# Substitutions in a minibinder against an ImmA/IrrE family metallo-endopeptidase

The target was an ImmA/IrrE family metallo-endopeptidase from Microbacteriaceae.

Target sequence: MDVRMHAKFNAEGVLEAHWDGTLPVDPAVIASRVGVEVFNAQLGNDVYGILQRKLGGRPQIFLDHDQPVNRWRFSCAHELGHYIDRSARLDEEIEYIERRSDANRFSNDEVFANEFAGNLLMPEADIRARAAAGMSAYELAQTFGVSLDAVLYRKKILGLD

Starting minibinder sequence: MPRESRTFTVGAGELRVELDVEELAPGEDPNFPEAAYRVSGVARPLDNLDGDDRTVVLALAYRETLPETIEVALDAVETLVDIQRR

Predicted structure:
Amino acid sequence: MDVRMHAKFNAEGVLEAHWDGTLPVDPAVIASRVGVEVFNAQLGNDVYGILQRKLGGRPQIFLDHDQPVNRWRFSCAHELGHYIDRSARLDEEIEYIERRSDANRFSNDEVFANEFAGNLLMPEADIRARAAAGMSAYELAQTFGVSLDAVLYRKKILGLD
Amino acid sequence: MPRESRTFTVGAGELRVELDVEELAPGEDPNFPEAAYRVSGVARPLDNLDGDDRTVVLALAYRETLPETIEVALDAVETLVDIQRR
Repeated sequence: MDVRMHAKFNAEGVLEAHWDGTLPVDPAVIASRVGVEVFNAQLGNDVYGILQRKLGGRPQIFLDHDQPVNRWRFSCAHELGHYIDRSARLDEEIEYIERRSDANRFSNDEVFANEFAGNLLMPEADIRARAAAGMSAYELAQTFGVSLDAVLYRKKILGLD
Repeated sequence: MPRESRTFTVGAGELRVELDVEELAPGEDPNFPEAAYRVSGVARPLDNLDGDDRTVVLALAYRETLPETIEVALDAVETLVDIQRR
């Protein structure tokens, strides 16, 4: 099973267990229900997100305060994706530091986290129904609390454009 | 607002962390619309009175008690300061 299918199934599992069905999906609430603490912080000019879990500790997500709210929400879901991907390895610490300067955005870890975030924030059944009802990409972006680019990518991979 | 402080050993130094707690109305924080509290933290080196205001932590603040919210915030500041000092 490829990394995108793993990300999809994991996001759908998290939604099934923890989402109350309201839109936009609140990734910080979902993270909290999974057992992950989410914080705003001033992370400096280069870092936009951090996921950390010390051995025996609670997993923690730190997001840069100086992001627009829709970017912040995607960053939150992205870091939750890293946690979901790695959480079963209880004998390991988890640490991801997301730098704007980092060239590793195409690694399997980053592909998983990005696909997880898209599936979490834009549940397939909900976006399909609204696209079929004639909502524009702009209206979808508002409804799901994501960027227009995220909607256009999501529609492309779902064959809705 | 309640004021809490705690000293950590981080790397080769000691830091004093001071937290302020603010009670929130529903929806007041756009990133955490269900939060009941906002916790802000400042960490300063104990041996440098001009120490930088390095860390502002806004806890995800749905907790059953204020002491639990404060402990979560203190742990978060310790973690973040440790990462930022590397």

All structures and outcomes described here were predicted rather than measured, and real binding may differ.

## V72G and R86K

The binder was modified through V72G and R86K, and its predicted affinity held steady. Glycine gave up most of Val72's packing against target Glu37 and Phe39, while lysine preserved the positive charge and the salt bridge to target Glu95. The starting design was retained.

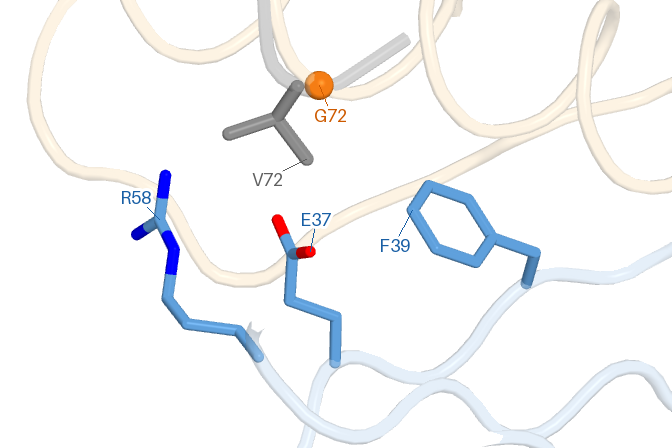
V72G, with the old side chain in gray, the new residue in orange, and target Glu37, Phe39 and Arg58 in blue. Throughout, dashed lines are the polar contacts of just the one model drawn; the discussion ignores those that don't recur across predictions.

## V56E, A59R, Q84F and R86Y

For the V56E, A59R, Q84F and R86Y mutant, binding was expected to be far weaker than the starting design's. Binder position 56 remained peripheral, and Phe84 exchanged a hydrogen bond to target Gln42 for packing against target Val47 and Ile50. Binder Arg59 lost alanine's contact with target Phe39, Tyr86 lost the salt bridge, and Leu58 lost its backbone hydrogen bond to target Asn40. Placing a charge beside an aromatic surface may have disturbed the adjacent strand pairing.

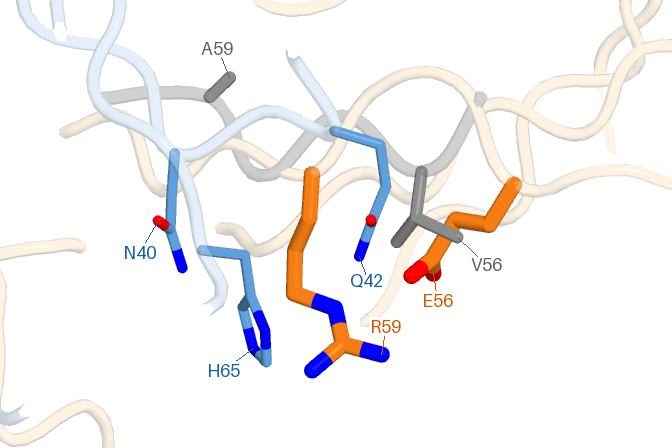
A59R and V56E near target Asn40, Gln42 and His65, with the old binder laid onto the new pose.

## F32P, V57I, A59L and V72I

F32P, V57I, A59L and V72I gave a binder likely on par with the starting design, which was kept. Proline abandoned Phe32's contacts with target Ala28, Val38, Phe39 and Trp72 for Val69, Ile57 lost touch with the target, and the backbone bond to target Asn40 disappeared. Binder Ile72 still met target Phe39, however, and Leu59 reached both Phe39 and Phe62, perhaps offsetting the losses.

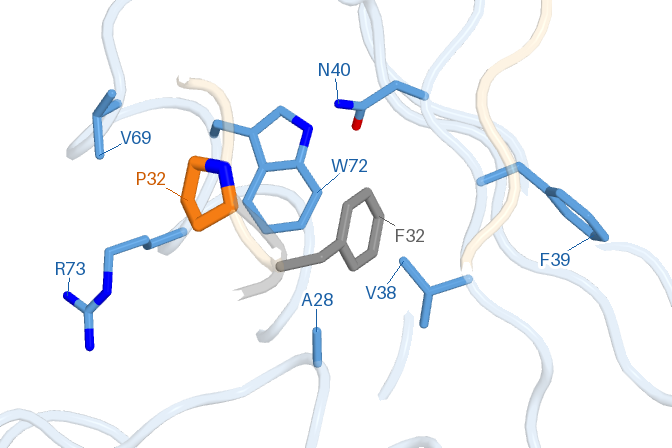
F32P beside target Ala28, Val38, Phe39, Val69 and Trp72.

## A59I and V72Y

With A59I and V72Y, modelled affinity fell below that of the starting design. Binder Ile59 only grazed target Phe39, and Tyr72 left that ring to lie against target Glu37 and Arg58. The backbone bond to target Asn40 was also lost, suggesting that the added bulk fitted poorly beside this strand.

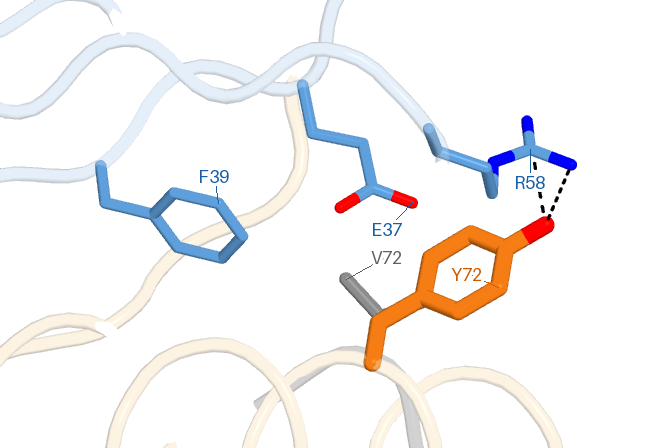
V72Y with target Glu37, Phe39 and Arg58.

## L58E and L60E

The L58E and L60E mutant was expected to bind more strongly than the starting design and became the best design so far. The pose shifted: binder position 58 moved its backbone hydrogen bond from target Asn40 to Gln42, and Glu60 took over Asn40. Binder Ala61 and Pro33 gained packing against target Phe39 and Val29, respectively, and binder Glu34 formed a salt bridge with target Arg33. Neither new glutamate formed a salt bridge, so the benefit probably came from the new pose and its extended strand pairing.

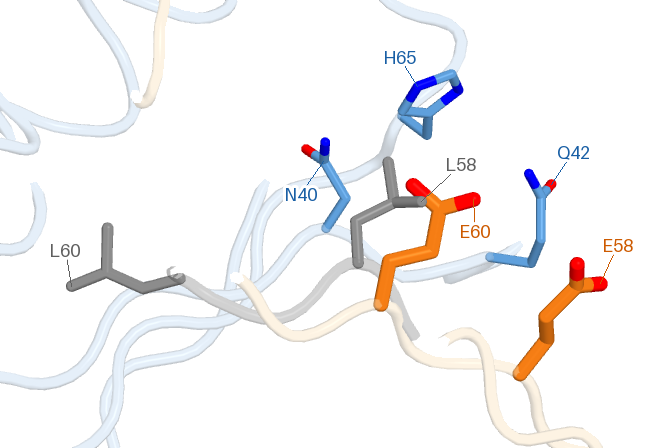
L58E and L60E near target Asn40, Gln42 and His65, with the old binder laid onto the new pose.

## N31H, F32Y, E60D and R63L

N31H, F32Y, E60D and R63L likely made a far poorer binder than the best design so far. Binder His31 stayed against target Trp72, but Tyr32 lost it, and uncharged Leu63 could not keep the salt bridge to target Glu37. Both backbone bonds, to target Asn40 and Gln42, disappeared. Aspartate's low strand propensity may have contributed, although its effect was not isolated.

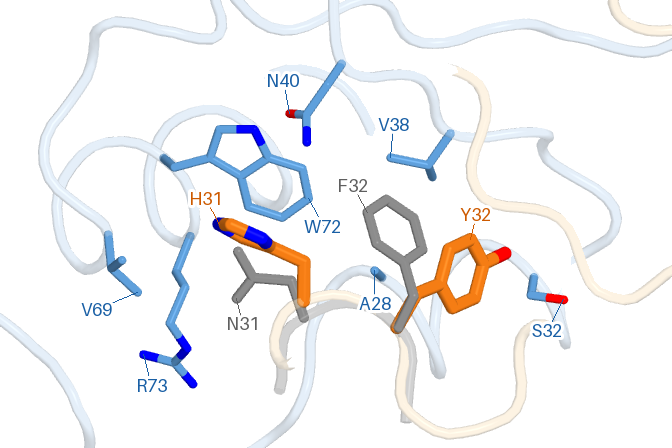
F32Y and N31H beside target Ala28, Val38 and Trp72.

## E34F and A76G

When E34F and A76G were introduced, predicted affinity rose, and both were carried forward. Binder Phe34 gave up the salt bridge to target Arg33 but covered Ser32 as well as Val29 on the target helix. Gly76 relinquished most of alanine's packing against target Phe39 and Phe62, while binder Asp75 lost both a hydrogen bond to target Gln60 and an unfavorable approach to target Glu37. Aromatic packing, reduced repulsion or both could explain the gain.

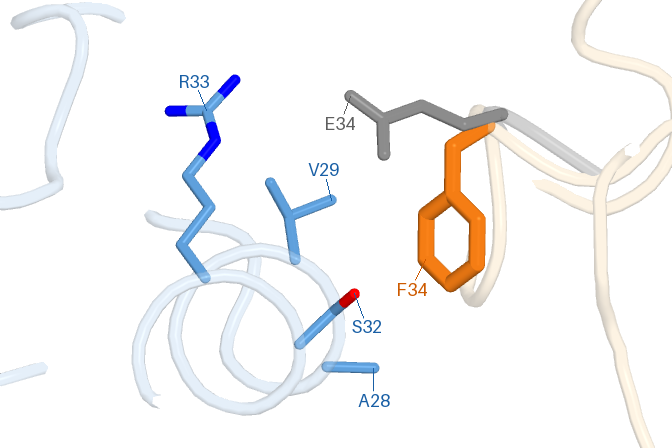
E34F with target Ala28, Val29, Ser32 and Arg33.

## Y62D and T79A

For Y62D with T79A, expected binding was far weaker than that of the best design so far. Binder Tyr62 had packed against and hydrogen-bonded to target Asn40, whereas the shorter aspartate made no lasting contact. Binder Ala79 lacked threonine's hydroxyl for bonding to target Gln60 and scarcely reached target Gln52 and Phe62. Support thus appeared to weaken on the binder's strand and helix together.

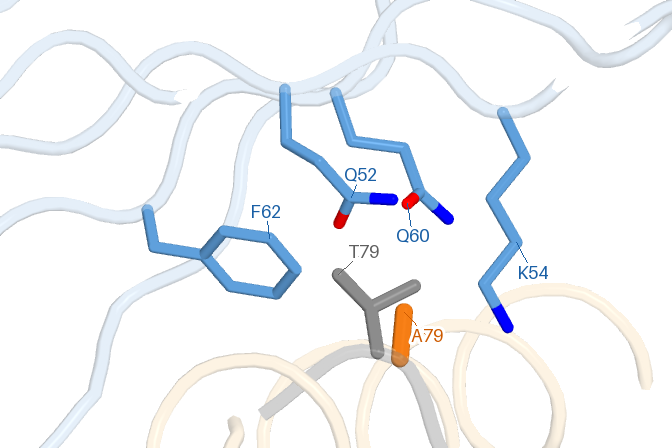
T79A among target Gln52, Lys54, Gln60 and Phe62.

## A73L and L80M

A73L and L80M left the binder likely level with the best design so far and were not adopted. Binder position 73 still only brushed target Phe39. Met80 kept leucine's contact with target Phe62 and extended to Ala41 and Leu43, but this wider reach brought no evident benefit.

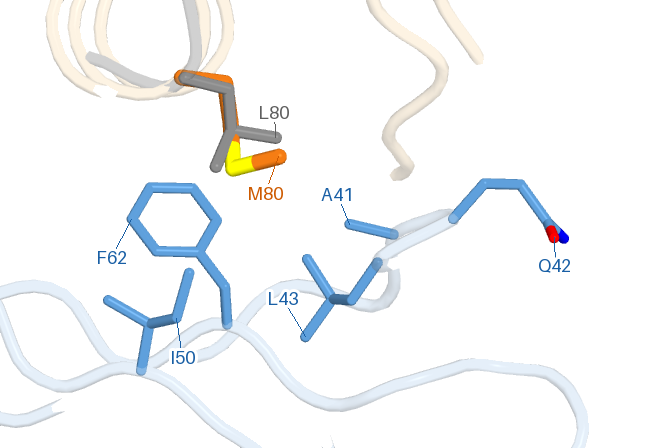
L80M near target Ala41, Leu43 and Phe62.

## G11D, G41A, A59L and V81I

The binder was altered through G11D, G41A, A59L and V81I, and its computed affinity rose, making this the best design so far. Where Ala59 had only skimmed the surface, Leu59 settled against target Phe39, Ala41 and Phe62, a hydrophobic patch suited to an aliphatic side chain. The other substituted residues made no stable target contact. Leucine was therefore a plausible contributor, though effects of the others on the binder's fold could not be excluded.

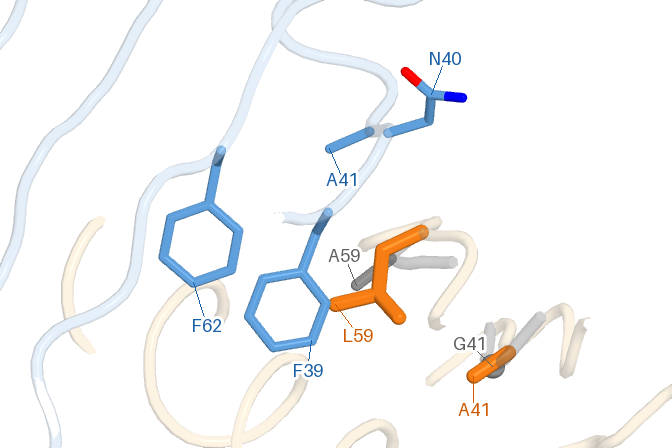
Binder substitutions A59L and G41A with target Phe39, Asn40, Ala41 and Phe62.

## L59M and L80I

The L59M and L80I mutant was expected to bind more weakly than the best design so far. Binder Met59 still touched target Phe39, Ala41 and Phe62, and Ile80 still touched Phe62, so the contacts did not explain the decline. Methionine's flexibility or isoleucine's branching may have mattered.

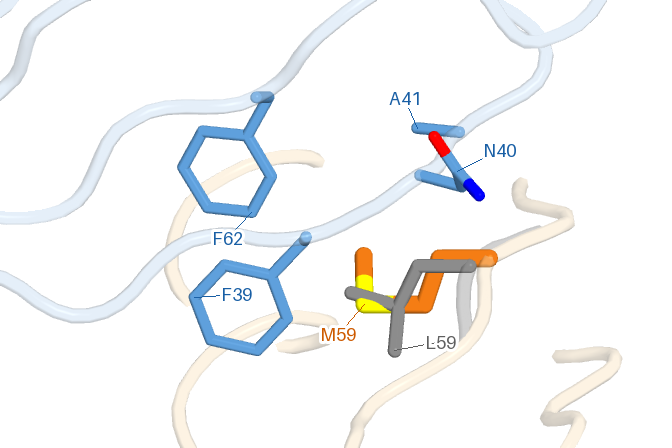
L59M beside target Phe39, Ala41 and Phe62.

## F34Y and G76E

F34Y and G76E likely produced a much poorer binder than the best design so far. No reliable arrangement of the complex emerged, so new contacts could not be assigned. Binder Gly76 had lain close to target Phe39, Gln60 and Phe62, where a long, charged side chain might not fit. The hydroxyl added to Phe34, which had rested against target Val29 and Ser32, could also have contributed.

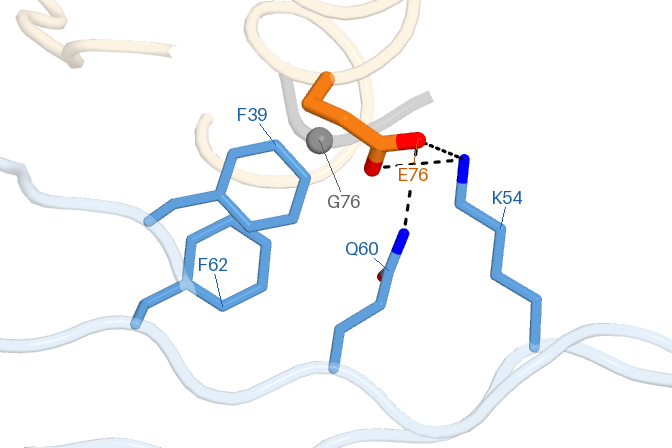
G76E with target Phe39, Lys54, Gln60 and Phe62.

## N31Y and Y62E

With N31Y and Y62E, predicted affinity fell far below that of the best design so far. Binder Tyr31 kept target Trp72, reached Val69 and hydrogen-bonded to the Gln67 backbone, but nearby binder Pro33 and Phe34 lost target Val29 and Ser32, respectively. Binder Glu62 lost tyrosine's hydrogen bond to target Asn40. The new loop contacts apparently could not repay these losses.

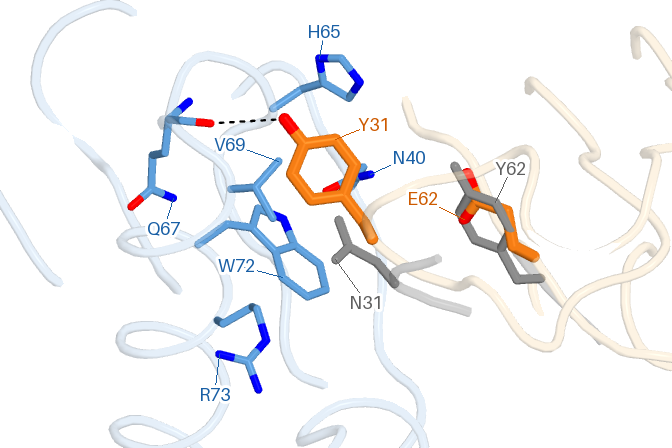
N31Y and Y62E near target Asn40, Gln67, Val69 and Trp72.

## F32I and L59Q

For F32I with L59Q, binding was expected to be much weaker than that of the best design so far. Binder Ile32 retained target Trp72 but lost the aromatic ring's reach to Ala28 and Val38. Binder Gln59 kept target Phe39 and Ala41 but lost Phe62, and its polar amide was probably ill suited to that hydrophobic patch.

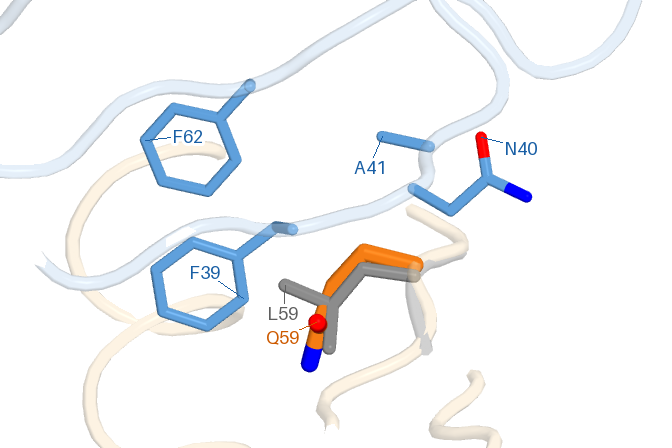
L59Q beside target Phe39, Ala41 and Phe62.

## E60D, A61F, Y62D and I83M

E60D, A61F, Y62D and I83M gave a binder predicted to be far poorer than the best design so far. Binder Phe61 stayed against target Phe39, and Met83 extended from target Ile50 to Gln52 and Glu95. Asp60 kept its backbone bond to target Asn40 but lost the packing, and Asp62 lost tyrosine's bond to the same residue. Binder Pro33 and Phe34 also left the target helix, and together these losses seemingly outweighed the gains.

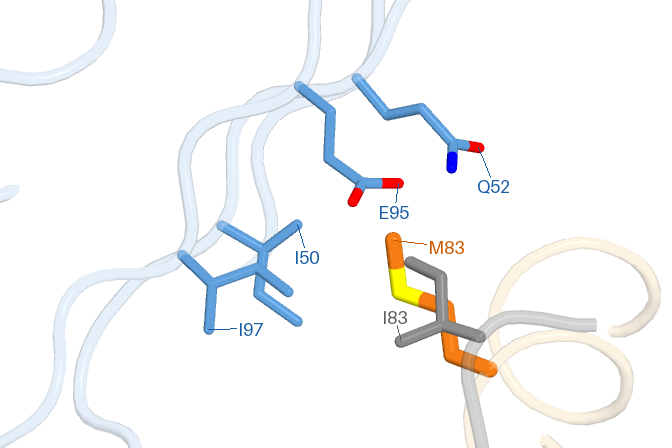
I83M among target Ile50, Gln52, Glu95 and Ile97.

## E58F and D75N

After E58F and D75N, modelled affinity held steady, and the best design so far was retained. Binder Phe58 preserved glutamate's backbone bond and packing with target Gln42, suggesting that this position did not need a charge. Binder position 75, previously marginal, gained a backbone hydrogen bond to target Gln60 without evident advantage.

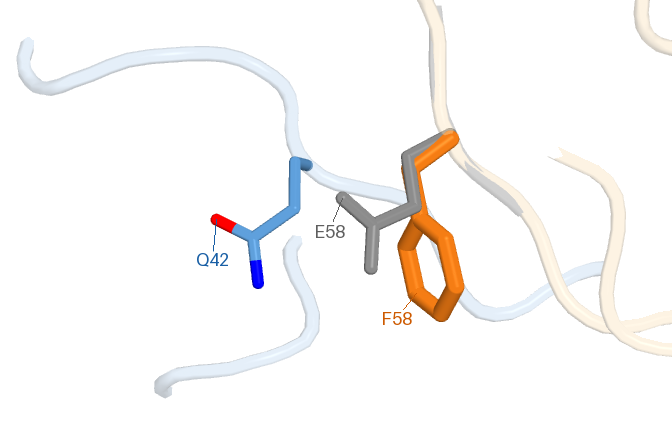
E58F beside target Gln42.

## L59W and V72H

The L59W and V72H mutant was expected to bind far more weakly than the best design so far. Despite its size, binder Trp59 kept only target Phe39 and Ala41, losing Phe62. Binder His72 retained valine's packing and bonded to the target Val38 backbone, but binder Arg63 lost its salt bridge to target Glu37. The larger rings may have displaced neighboring contacts.

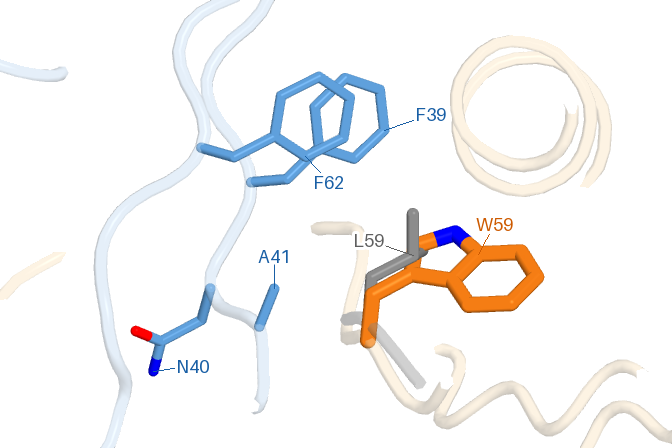
L59W with target Phe39, Asn40, Ala41 and Phe62.

## The final design and the target's preferences

The best design overall carried G11D, E34F, G41A, L58E, A59L, L60E, A76G and V81I. It had a confidently modelled interface and was predicted to bind far better than the starting design.

Final sequence: MPRESRTFTVDAGELRVELDVEELAPGEDPNFPFAAYRVSAVARPLDNLDGDDRTVVELEAYRETLPETIEVALDGVETLIDIQRR

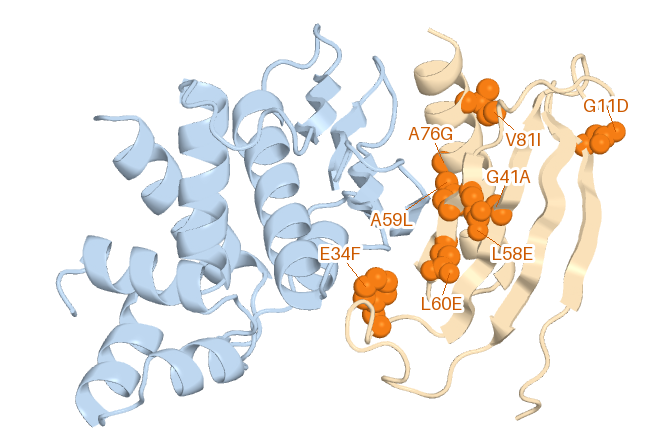
The final complex, with the target in pale blue, the binder in pale orange and side chains that differ from the start as orange spheres.

The predictions favored a binder strand whose backbone paired with target Gln42 and Asn40 through positions 58 and 60. Glutamate served at both, and position 58 also tolerated phenylalanine. Between them, leucine at 59 best suited target Phe39, Ala41 and Phe62. In the binder loop, phenylalanines at 32 and 34 covered target Ala28, Val29, Ser32, Val38 and Trp72, while the binder helix supplied hydrophobic Leu80 and Ile83. Polar support came from binder Tyr62, Arg63 and Thr79, facing target Asn40, Glu37 and Gln60, and from a positive residue at 86 facing target Glu95.

The predictions disfavored mutants with polar or very bulky residues at binder position 59, aspartate at 60, acidic residues at 62 or glutamate at 76. Because substitutions were always combined, these individual preferences remained inferences. Overall, the predictions favored added hydrophobic contact that left the strand pairing and loop packing intact.